Scientist: The target is the pyrin domain of human NACHT, LRR and PYD domains-containing protein 13: MNFSVITCPNGGTNQGLLPYLMALDQYQLEEFKLCLEPQQLMDFWSAPQGHFPRIPWANLRAADPLNLSFLLDEHFPKGQAWKVVLGIFQTMNLTSLCEKVRAEMKE

The starting design is a 71-residue minibinder: NSYANMSIAELREEIQLLKFIIFLQQIRIARLKSAPDQSESVRRSIREKTEQLAQYRAELAEVKRALRAAQ

Structure prediction before any mutation:
């Protein structure tokens, strides 16, 4: 099995987020989901830039960490979910998780 | 100064990430300011997040300067 061509880890994929989402307690998980609320993101990605994928709030609100990882993988361009997760973790002051995510993104 | 070695594409990606972080922080501050009970805990959170927002904005300015220098 040859990993050298396809194994720039997480640089071009949205895979591998689950351990970091599982590290969130219930309050942190709910806060994380609110950062992705479709109405909030529509205000950010104004109509002229309106190519941001929208995760239905019903699906997002109900998701456990595993389902959330699938939702992120399904809705974001490859590699973009890692940057979004990092951004949200930064605003939540999750310093240890931010360091771990940054380290994995460099690989 | 760490931005001096980044490519134009990497700098543009960093700018987008910082803009996203700034937007989220503005939303969090607005929600705190709209809270019906403006307790000391709420006011402290507003002050802390406002300080963080200023730091993010300073970082964004640094990345923009690096992008201009690279172009």
């Amino acid at each position: 099995m040859n990993f050298s061509v396809i194994t720039c880890p997480n640089g071009g994929t949205n895979q591998g987020l689950l351990p970091y989402l599982m590290a969130l307690d219930q309050y942190q998980l709910e806060e994380f989901k609110l950062c992705l609320e479709p109405q909030q993101l529509m205000d950010f990605w104004s109509a002229p830039q309106g190519h941001f994928p929208r995760i239905p709030w019903a699906n997002l609100r109900a998701a456990d960490p595993l389902n959330l990882s699938f939702l992120l993988d399904e809705h974001f361009p490859k590699g973009q979910a890692w940057k979004v997760v990092l951004g949200i973790f930064q605003t939540m002051n999750l310093t240890s998780l931010c360091e771990k995510v940054r380290a994995e993104m460099k690989e | 100064n760490s931005y001096a070695n980044m490519s134009i594409a990497e700098l543009r990606e960093e700018i987008q990430l910082l803009k996203f972080i700034i937007f989220l922080q503005q939303i969090r501050i607005a929600r705190l300011k709209s809270a019906p009970d403006q307790s000391e805990s709420v006011r402290r959170s507003i002050r802390e997040k406002t300080e963080q927002l200023a730091q993010y904005r300073a970082e964004l300015a640094e990345v923009k300067r690096a992008l201009r220098a690279a172009q």

Where do they meet?

Colleague: Binder helix 1 lays F20, I21, F23 and L24 against a largely helical target surface that includes C35, F44, V84, G87, I88 and T91. Helix 2 reaches target Q90 and N93. All structures and outcomes here are computed predictions, not measurements.

Scientist: What does R31Q do in helix 1?

Colleague: It is expected to help. Arginine's salt bridge to target E37 and hydrogen bond to Q40 give way to a hydrogen bond with the target's L34 backbone, which may suit this pose better. This becomes the working design.

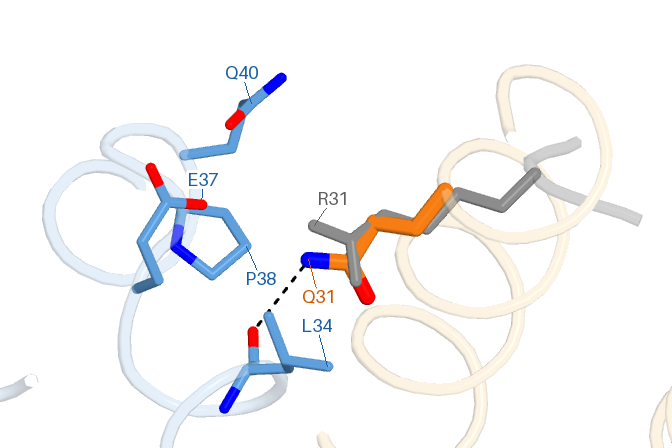
R31Q near target L34, E37, P38 and Q40, with the old side chain gray, the new one orange and target residues blue. Here and below, any dashes link polar atoms that lie close in one sampled model; the text follows the consensus of the predictions, so the two can differ.

Scientist: And Q16N+I21V, on the same helix?

Colleague: The pair is predicted to weaken binding sharply. Beforehand, Q16 grazes target F44 and I21 rests on target Q90. Afterwards the binder has no reliable placement, and this variant alone cannot separate the substitutions.

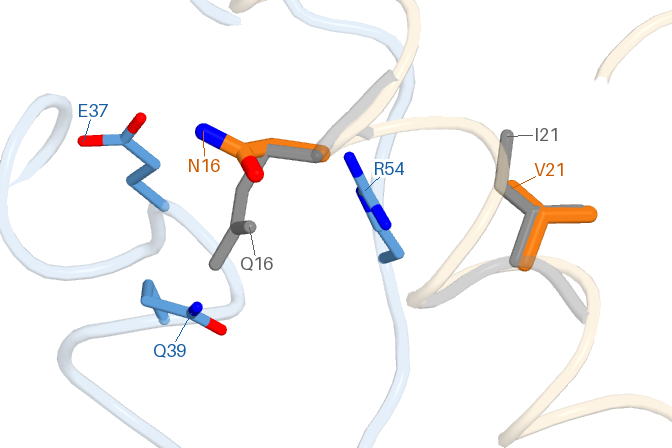
Q16N+I21V, with the old binder overlaid on the new pose, near target E37, Q39 and R54.

Scientist: What about E10D?

Colleague: It is expected to hurt. Neither side chain keeps a target contact, yet the binder shifts and its F23 leaves target Q40. Aspartate's lower helix propensity may be responsible.

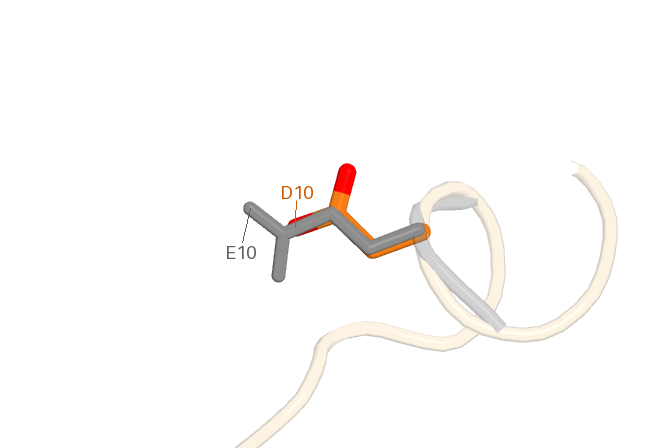
E10D, with the old binder overlaid on the new pose and no target residue close enough to draw.

Scientist: How does F23R+K49F+Q52G fare, spanning both helices?

Colleague: Predicted binding is much weaker. R23 gains a salt bridge to target D43 but gives up phenylalanine's packing on L41. In helix 2, F49 trades a salt bridge to target E31 for packing on T91 and N93, while G52 loses the hydrogen bond to target N93. The pose moves, and no single substitution can be blamed.

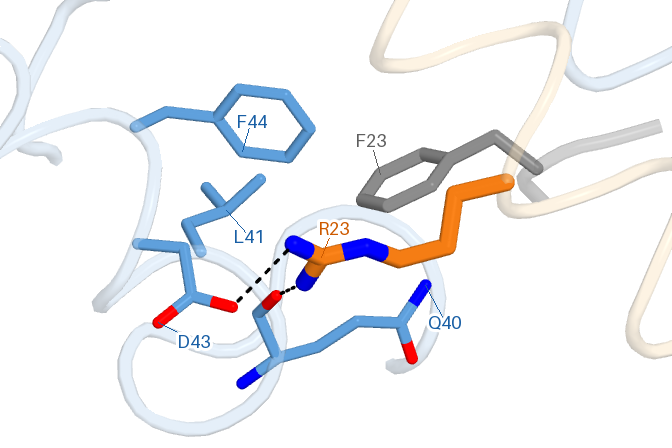
F23R beside target Q40, L41, D43 and F44.

Scientist: And Q16N alone?

Colleague: It is expected to hurt badly in this design. The shorter amide brushes target Q49 instead of F44, the binder shifts, and its F20 and F23 both lose target L41. That lost hydrophobic packing may matter more than residue 16's own contact.

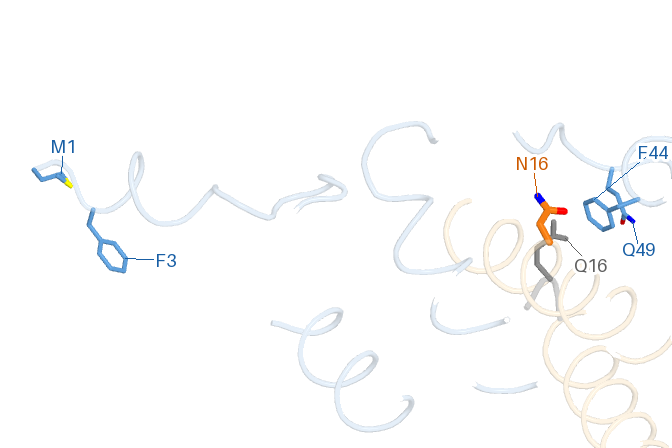
Q16N with target M1, F3, F44 and Q49.

Scientist: What happens with Q25S?

Colleague: It is predicted to weaken binding greatly. Q25, in helix 1, only skims target T91, yet serine leaves no dependable pose. So light a contact doesn't explain the loss.

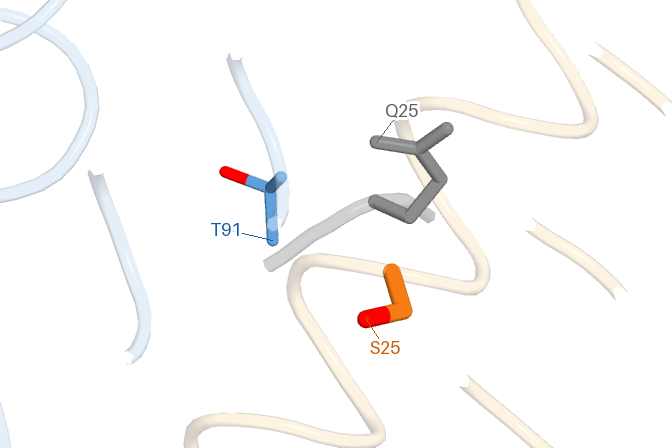
Q25S beside target T91.

Scientist: And F20Y?

Colleague: That is expected to hurt severely. F20 nestles among target L41, F44, W45, V84 and G87, and with tyrosine the binder's placement becomes uncertain. Burying a hydroxyl in this nonpolar pocket is probably costly.

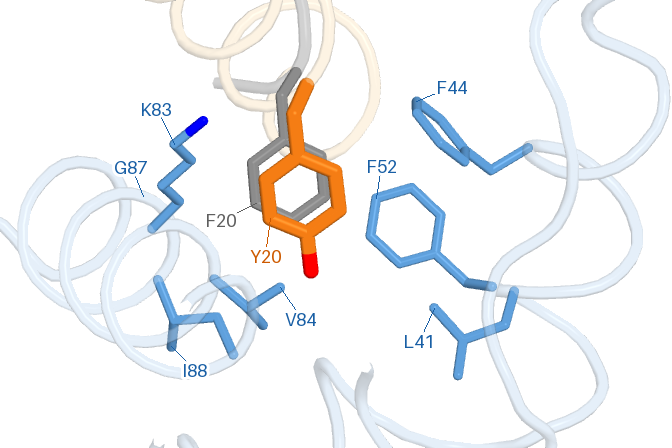
F20Y among target L41, F44, F52, K83, V84, G87 and I88.

Scientist: What does E13D do?

Colleague: Predicted binding is essentially unchanged. The salt bridge to target K83 goes, but in the shifted pose binder L17 reaches target V84 and binder F20 reaches target C35, perhaps compensating. The working design still carries only R31Q.

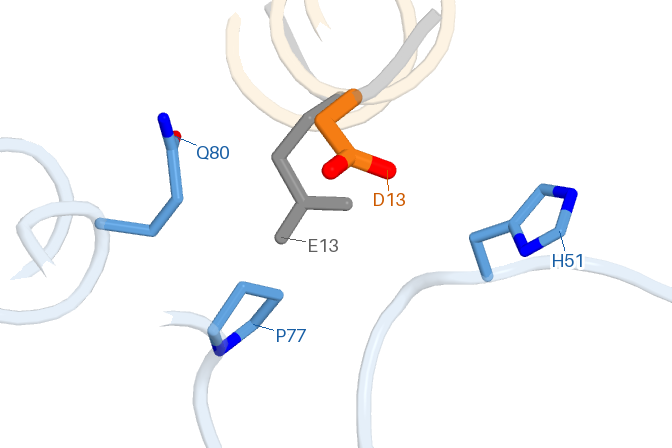
E13D, with the old binder overlaid on the new pose, near target H51, P77 and Q80.

Scientist: How about I21V+L32D?

Colleague: Together they are predicted to strengthen binding, and both are kept. Where isoleucine meets target Q90, valine fits against G87, Q90 and T91, suggesting that a smaller side chain sits more snugly on that helix. Binder position 32 has no lasting contact either way, though it could contribute indirectly.

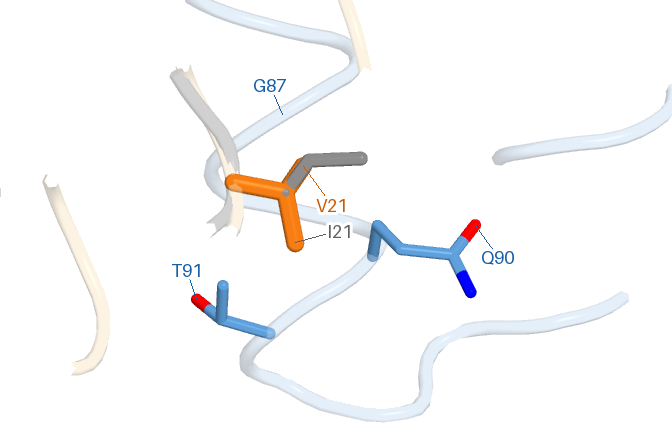
I21V against target G87, Q90 and T91.

Scientist: And L17Q+F23W+R28Y, all in helix 1?

Colleague: The combination is expected to hurt. Q17 adds hydrogen bonds to target Q90 and the K83 backbone, and W23 spreads onto target L41 and D43. However, Y28 forfeits arginine's salt bridge to target E31 and hydrogen bonds to T91, and helix 2 loses contacts with target Q90 and N93. Those losses may outweigh the gains.

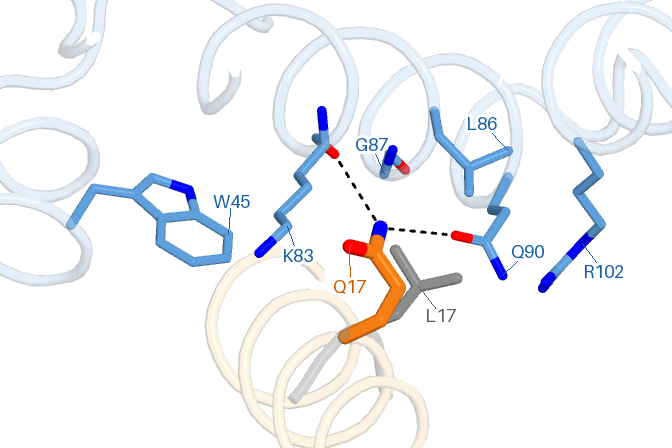
L17Q with target W45, K83, L86, G87, Q90 and R102.

Scientist: What about Q31R, restoring the starting residue?

Colleague: It is predicted to strengthen binding greatly and joins the working design. Glutamine by now only grazes target P38, whereas arginine lies against target L34 and forms a salt bridge with target E31, rather than its original partner E37. The intervening I21V+L32D may have changed what arginine can reach, which would explain the reversed preference.

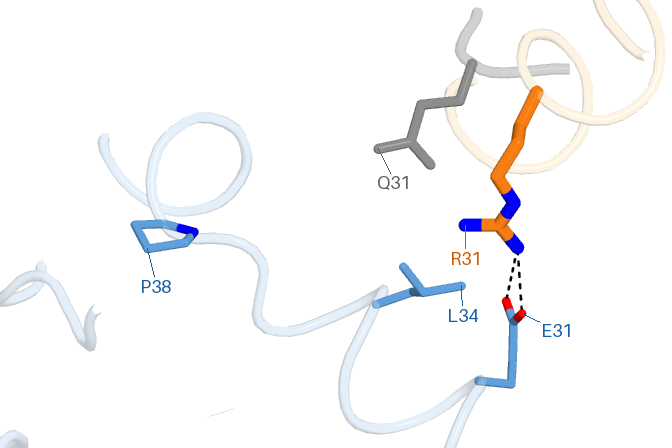
Q31R beside target E31, L34 and P38.

Scientist: And E14Q?

Colleague: It is expected to make little difference, so E14 stays. The neutral amide loses the salt bridge to target R102, while binder E13 picks up target S4 and T7, possibly offsetting that.

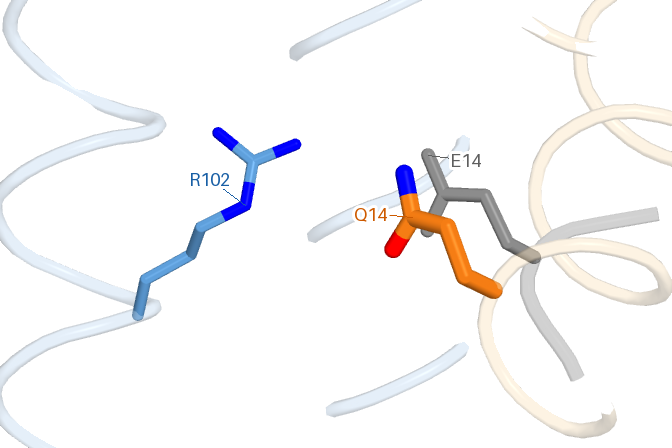
E14Q near target R102.

Scientist: What comes of Q16N+I27Y+Y56F?

Colleague: This variant is expected to help, and all three substitutions carry forward. I27 has no stable contact by now, but Y27 hydrogen-bonds to target E37 and leans on P38. In helix 2, F56 exchanges a hydrogen bond to the target's Q90 backbone for packing against Q90 and T91. N16, like glutamine, just brushes target F44. Its earlier harm is apparently absent or outweighed here, and credit cannot be divided.

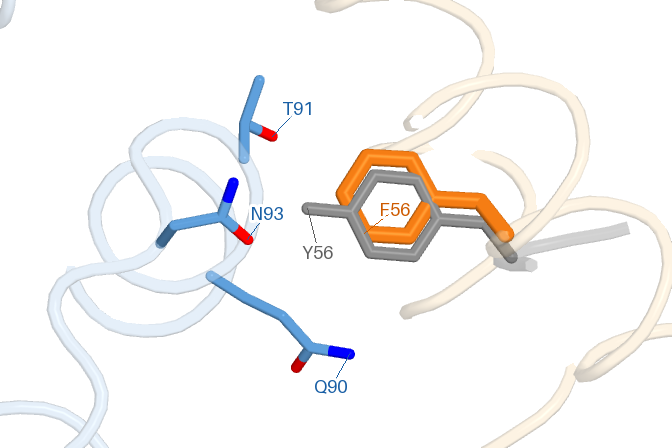
Y56F beside target Q90, T91 and N93.

Scientist: And F23W by itself?

Colleague: Predicted binding stays about level, so F23 remains. Tryptophan keeps the packing on target P38, Q40 and F44, adding L41 and a hydrogen bond to Q40, but binder F20 loses target V84. The larger ring seems merely tolerated.

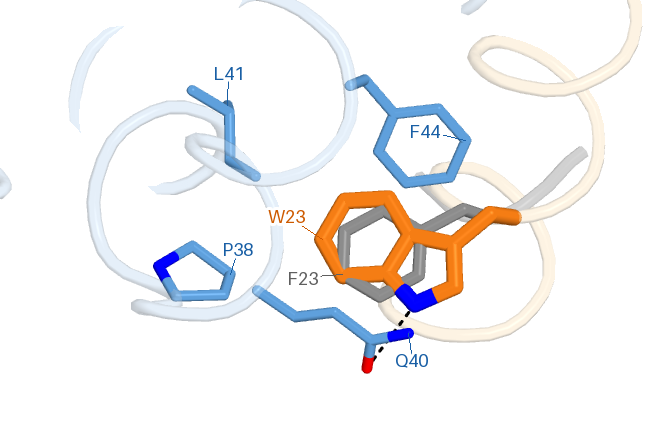
F23W against target P38, Q40, L41 and F44.

Scientist: Which design comes out best overall?

Colleague: The one carrying Q16N+I21V+I27Y+L32D+Y56F, with a confidently modelled interface and much stronger predicted binding than the start: NSYANMSIAELREEINLLKFVIFLQQYRIARDKSAPDQSESVRRSIREKTEQLAQFRAELAEVKRALRAAQ

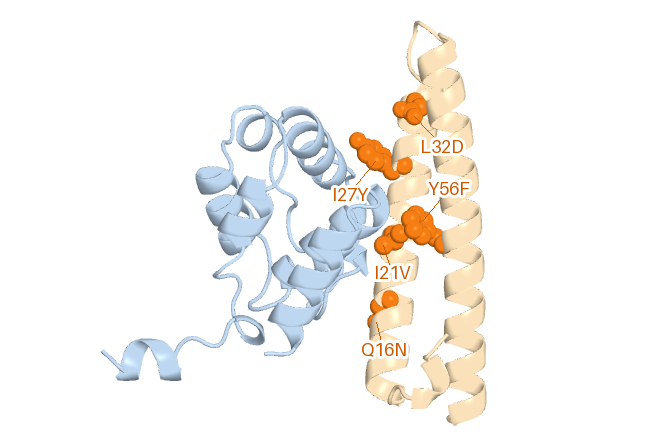
The final complex, with the target pale blue, the binder pale orange and side chains that differ from the start as orange spheres.

Scientist: So what does this target want from a binder?

Colleague: The predictions favor a helix with a nonpolar center: phenylalanine at 20 in the pocket around target F44, an aromatic at 23, and leucine at 24 against target C35, I88 and T91. Beside these, they favor arginines at 28 and 31 when both can reach target E31, and glutamine at 25 against target T91. Binder V21, Y27 and F56 fit well, though their support comes only from combinations. The salt bridges from binder E13 and E14 each appear dispensable.

They disfavor tyrosine at 20, serine at 25 and aspartate at 10, so even conservative or noncontacting substitutions need care. At binder positions 16 and 31, judge a side chain together with the rest of the design.